Researcher: The binder covers a largely hydrophobic surface, edged with charged residues, on 2,4-dihydroxyhept-2-ene-1,7-dioic acid aldolase from Alteromonadales.

The target is MKGMVFTEFMDMVEEVFSADILEDIIEKSELPNNGAYTAVGTYSHEEIVTMTANLSQIVDIPVATLLEIFGKHLFARFSERYPAFFADVSEPFEFLKNIDNYIHVEVRKLYPDAELPRFYHQQKSATELTMYYLSSRHFEDLAVGLIMGCLAHFKVTGEVCKTEGKYQGEEAIEITIKLF

The starting minibinder, 63 residues long, is NLTEEEEIEIKKKLVESYRKRIKENGGDENDEDALDKLFDFFMLLSFFYGDEIVDKVFDALLQ

A model of the two together, with the target as the first chain:
Amino acid sequence: MKGMVFTEFMDMVEEVFSADILEDIIEKSELPNNGAYTAVGTYSHEEIVTMTANLSQIVDIPVATLLEIFGKHLFARFSERYPAFFADVSEPFEFLKNIDNYIHVEVRKLYPDAELPRFYHQQKSATELTMYYLSSRHFEDLAVGLIMGCLAHFKVTGEVCKTEGKYQGEEAIEITIKLF
Amino acid sequence: NLTEEEEIEIKKKLVESYRKRIKENGGDENDEDALDKLFDFFMLLSFFYGDEIVDKVFDALLQ
């Protein structure tokens, strides 16, 4: 995991909670580098999992809610940095079904010969979308948080549930989004 | 474990390579937010596609 994920998480904790709480989670997590992350470095994802769990204990907020807070924080920043992704998009399912296309366009600018996996999705109704997450399980909780951030951005409410399943015979996390 | 000098050099290479590729694709190479946009994009890429894709794009920019 690139260090920019860790520096952004720590910046969110300082902004949303406090510098004292950030110091407390660093100390309690017993990190190999004492929280000295650099954005371009590579670190174990277990270090952010440990920090999130310790934050949950210190602030008495469930991990799932903290991931939602983090996802909302990140998604707000994405909407400011990449306004073109949101041009002519008025609801969250249109955005989520097209996120693949937005990311592929930007990756090809940086790495023209890139072969990217596609997100698979199935929209069952106007209020129900399933996404199939085939990557590492380490990111499914963060992906749920980003999806919750997406719903908040479009000012809609819903529930996001993840279950283990398969897509075309391969192991997948099924993320089901139901709008209220 | 990167030194401060190594970190600065990597960031310089990333920005130079990013601006070159953006220019080649008709974008604004003088975007003052170039590094921040690149890092925000890597985070989006990491969360939806995983770290392996980020590592590939990162290494491609450093070549």

How do they meet?

Modeller: The binder's second helix lies against target residues including Met4, Leu74, Phe78 and Ile103. Its first and third helices reach the target's Val40 and Leu110. All structures and outcomes here are computed, with nothing measured in a lab.

Researcher: Is binding gained or reduced with D36W/S46G?

Modeller: Greatly reduced, by prediction. In helix 2, the binder's Asp36 forms a salt bridge with the target's Arg81, while Ser46 grazes target Phe139. The mutant has no reliable placement. Losing the charge pair could matter, as could putting flexible glycine in a helix.

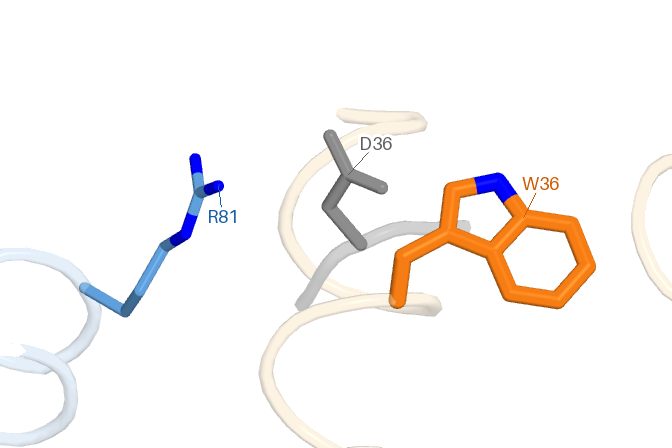
D36W laid onto the baseline pose near target Arg81, with the old side chain gray, the new one orange and target residues blue. Each close-up shows one of several predicted models, with close polar atoms joined by dashes; only those that persist from model to model count as bonds in the text.

Researcher: Does F41W/M43Y/F48S/I53Y bind more tightly than the baseline?

Modeller: No, predicted binding is weaker. The binder's Trp41 and Tyr43 add hydrogen bonds to the target's Tyr82 and Glu8, but lose its Val107, Leu110 and Leu74. Ser48 keeps only target Phe119, and Tyr53 keeps isoleucine's partners. The new bonds may not repay the lost packing.

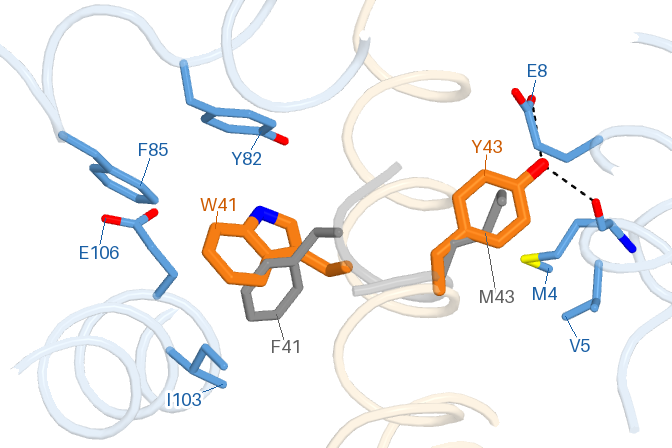
F41W and M43Y with target Met4, Val5, Glu8, Tyr82 and Glu106.

Researcher: Does F48Y/D51N/F58Y/A60T help or hurt?

Modeller: It is predicted to hurt. The binder's Tyr48 and Thr60 keep the old partners, though each brings a hydroxyl to a previously nonpolar side chain. In helix 3, Asn51 loses aspartate's hydrogen bond to the target's Met1 backbone, and Tyr58 trades packing on target Val40 for a backbone hydrogen bond. No single edit can be blamed.

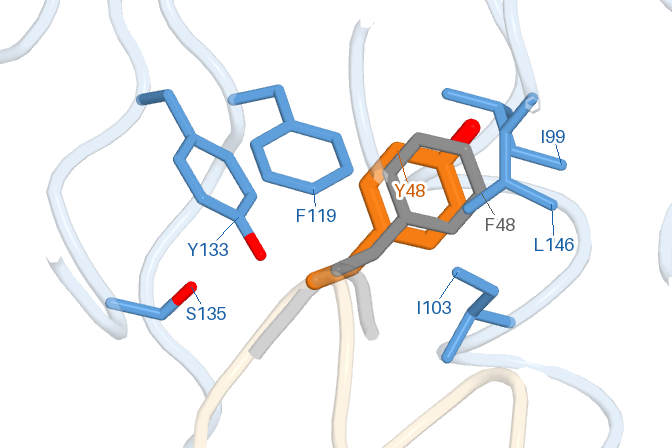
F48Y with target Ile103, Phe119 and Leu146.

Researcher: What does E7D/N25H do to affinity?

Modeller: It raises predicted affinity, and this mutant becomes the baseline. In helix 1, the binder's Glu7 hydrogen-bonds to the target's Thr38, whereas the shorter Asp7 bonds to the backbone of Ala39 and Val40, perhaps gripping that loop better. His25 rests on target Lys109 as asparagine does. Either edit could be responsible.

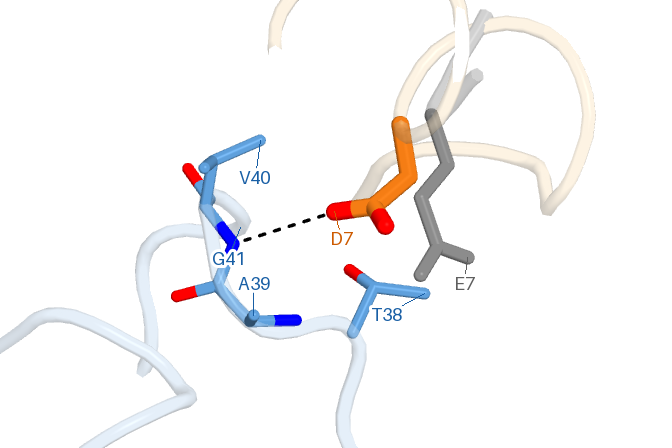
E7D with target Thr38, Ala39, Val40 and Gly41.

Researcher: Is binding worse or better with L2P/I22M/K37Q/M43I?

Modeller: Better in the prediction, so all four edits carry forward. The binder's Met22 packs against target Lys109, which isoleucine only grazes. Gln37 keeps the backbone hydrogen bond to target Tyr82 while removing a positive charge beside Arg81, plausibly easing repulsion. Ile43 exchanges target Phe78 for Leu74, and Pro2 keeps leucine's loop contacts. Their contributions can't be separated.

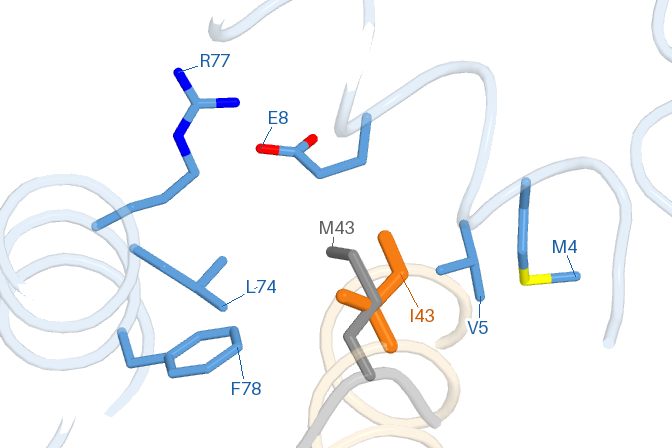
M43I with target Met4, Val5, Glu8, Leu74 and Phe78.

Researcher: Is D36E/D40Y/G50L/D51L a stronger binder than the baseline, or a weaker one?

Modeller: A far weaker one, as modelled, with no dependable pose. The binder's Asp36 now only brushes target Arg81, but Asp40 forms a salt bridge with it, which tyrosine cannot. Leucine at 51 likewise lacks a side chain able to hydrogen-bond to the target's Met1. Gly50 has no stable contact, though the turn there may need its flexibility.

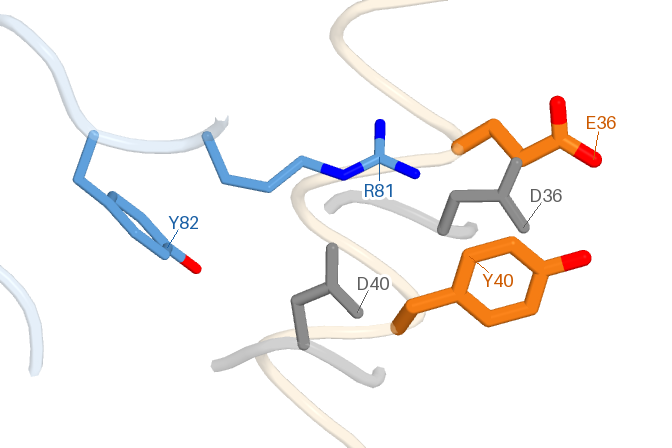
D40Y and D36E laid onto the baseline pose near target Arg81 and Tyr82.

Researcher: Is binding gained or reduced with D36M/Y49F?

Modeller: Sharply reduced in the prediction, which finds no convincing complex. The binder's Asp36 contributes little contact, whereas Tyr49, ending helix 2, nestles against the target's Ile103, Leu116, Pro117 and Phe119. That makes Tyr49 the likelier suspect, though this pair cannot settle it.

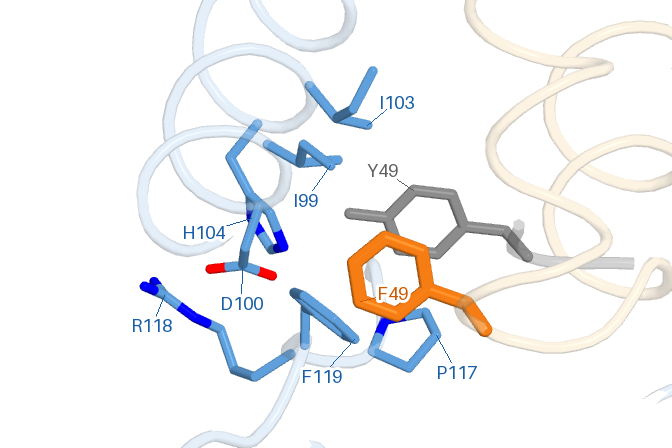
Y49F with target Asp100, Ile103, Pro117 and Phe119.

Researcher: Does G27I bind more tightly?

Modeller: No, predicted binding is much weaker, and the binder's placement becomes uncertain. Its Gly27 makes no lasting target contact, so contacts don't explain this. The loop after helix 1 may need a backbone shape that glycine allows and branched isoleucine resists.

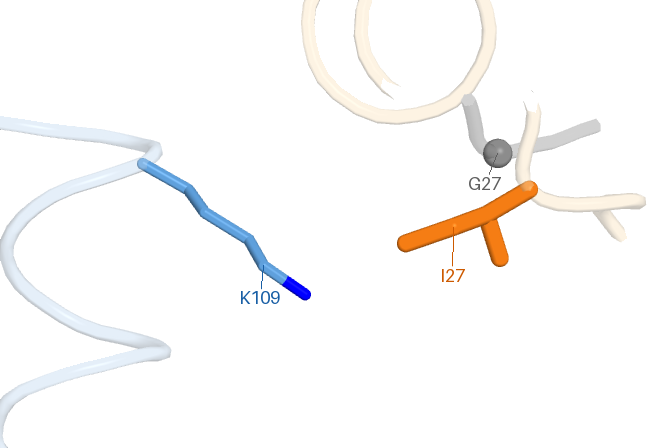
G27I laid onto the baseline pose near target Lys109.

Researcher: Does Y49F alone help or hurt?

Modeller: It hurts badly in the model, again leaving no trustworthy pose, so D36M isn't needed to explain the earlier drop. Phenylalanine keeps the ring and removes only the hydroxyl. That group hydrogen-bonds to the target's Asp100 in the starting design, suggesting a polar anchor, although the current baseline shows only packing there.

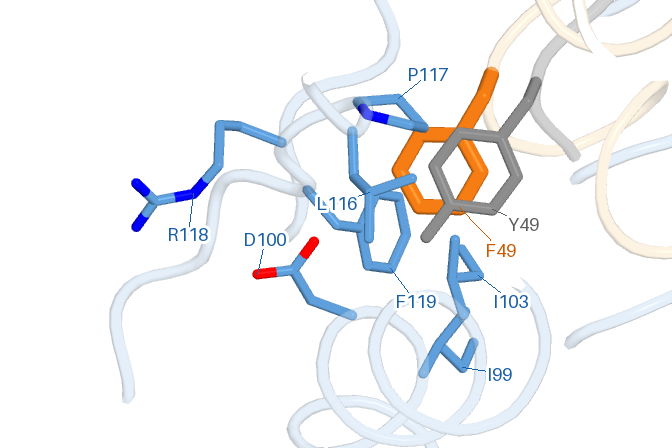
Y49F with target Asp100, Ile103, Leu116, Pro117 and Phe119.

Researcher: What does L61T do to affinity?

Modeller: It lowers predicted affinity considerably. In helix 3, the binder's Leu61 packs against the target's Leu110, which threonine hardly reaches. Binder Val57 also shifts from target Tyr111 to Val107. A short, polar side chain probably covers this greasy spot poorly.

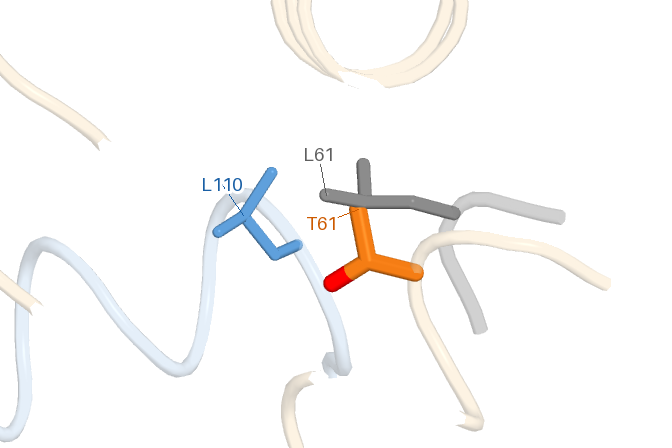
L61T with target Leu110.

Researcher: Is binding worse or better with L14I/F41H/I43L/D55G?

Modeller: Much worse, by prediction, with no settled pose. The binder's Phe41 lies against the target's Tyr82, Glu106, Val107 and Leu110, where smaller, more polar histidine may fit badly. I43L reshapes the side chain against target Met4 and Val5. Binder Leu14 and Asp55 only skim the target, but their replacements could destabilize the helices.

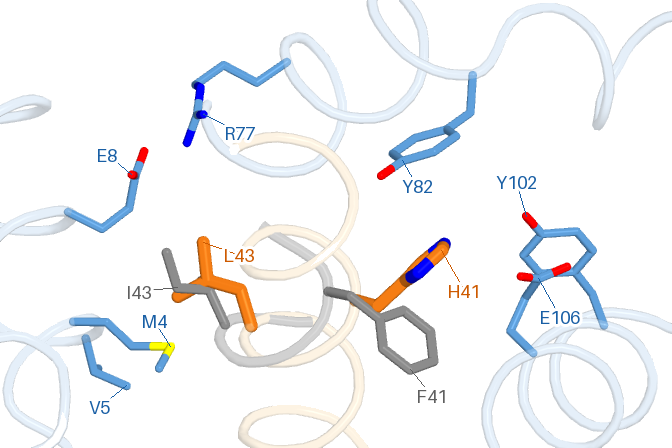
F41H and I43L with target Met4, Val5, Glu8, Tyr82 and Glu106.

Researcher: Is L44W/G50N a stronger binder or a weaker one?

Modeller: A much weaker one, computationally. The binder's Trp44 keeps leucine's contacts with the target's Phe78 and Ile103 and adds Leu146, while Asn50 just brushes target Arg137. However, binder Phe41 loses target Tyr82, and Leu45 loses Val107. The bulky ring may displace its neighbours, or losing glycine may strain the turn.

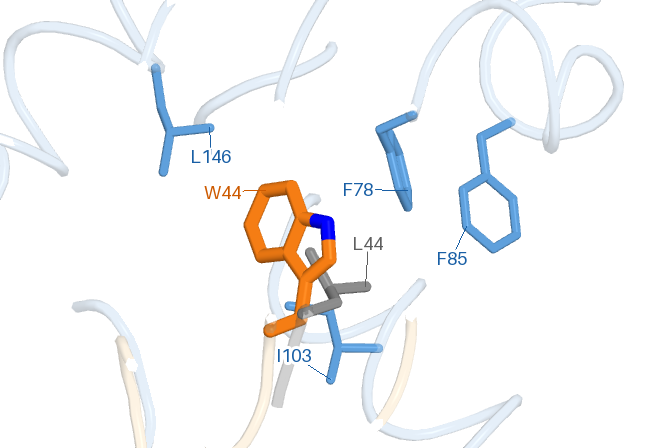
L44W with target Phe78, Phe85, Ile103 and Leu146.

Researcher: Is binding gained or reduced with L38Y/F39V?

Modeller: Heavily reduced in the model, which cannot place this mutant with confidence. The binder's Phe39 covers the target's Met4 and Ala39, a span valine probably can't fill. Leu38 scarcely meets target Leu110, so tyrosine there might instead disturb the binder's own packing.

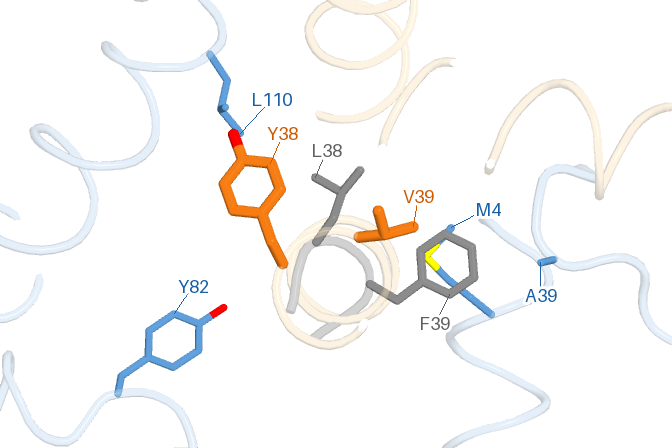
L38Y and F39V laid onto the baseline pose near target Met4, Ala39, Tyr82 and Leu110.

Researcher: Does F48T bind more tightly?

Modeller: Yes, it is predicted to, and it becomes the baseline. The binder's Phe48 touches the target's Phe119 and Leu146. Threonine keeps Phe119, and binder Leu44 takes over Leu146, so a smaller residue may let the helix settle. Serine is small too, but its earlier loss comes with other edits that could mask a benefit.

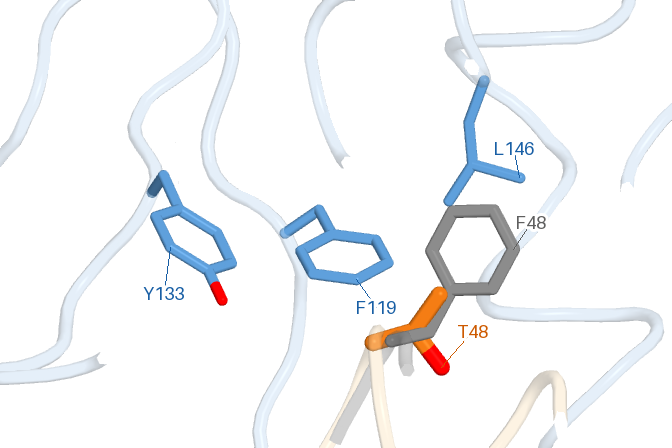
F48T with target Phe119, Tyr133 and Leu146.

Researcher: Does D36K/S46A help or hurt?

Modeller: It hurts predicted binding. The binder's Lys36 packs against target Arg81 where aspartate barely reaches, bringing like charges together, which may be the cost. Ala46 loses serine's faint contact with target Met1, and binder Met22 slips off target Leu110. Neither edit is isolated.

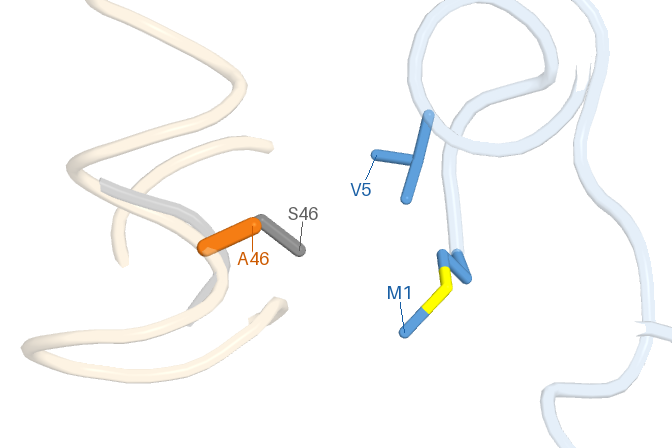
S46A with target Met1 and Val5.

Researcher: Which design is best overall?

Modeller: The one carrying L2P/E7D/I22M/N25H/K37Q/M43I/F48T. Its predicted binding is far better than the start's, and its modelled interface is confident.

Its sequence is NPTEEEDIEIKKKLVESYRKRMKEHGGDENDEDALDQLFDFFILLSFTYGDEIVDKVFDALLQ

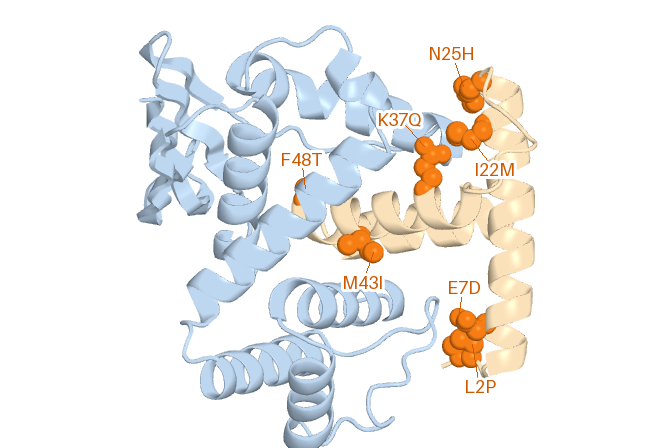
The whole final complex, with the target pale blue, the binder pale orange and side chains that differ from the start as orange spheres.

Researcher: What does this target want from a binder?

Modeller: The predictions favor a hydrophobic face on helix 2, with the binder's Phe39, Phe41, Ile43, Leu44 and Phe47 covering the target from Met4 across to Val107. Single edits give the clearest preferences: threonine over phenylalanine at binder position 48, leucine at 61 against target Leu110, glycine in the loop at 27, and tyrosine at 49, which hydrogen-bonds to the target's Asp100 and His104 in the final model.

Less certainly, they favor binder Asp7 against the target's Ala39 and Val40 backbone, Met22 against its Lys109, and Asp40 paired with its Arg77 and Arg81. They argue against positive charge near target Arg81, extra bulk at binder position 44, shrinking the rings at 39 and 41, and replacing the binder's loop glycines.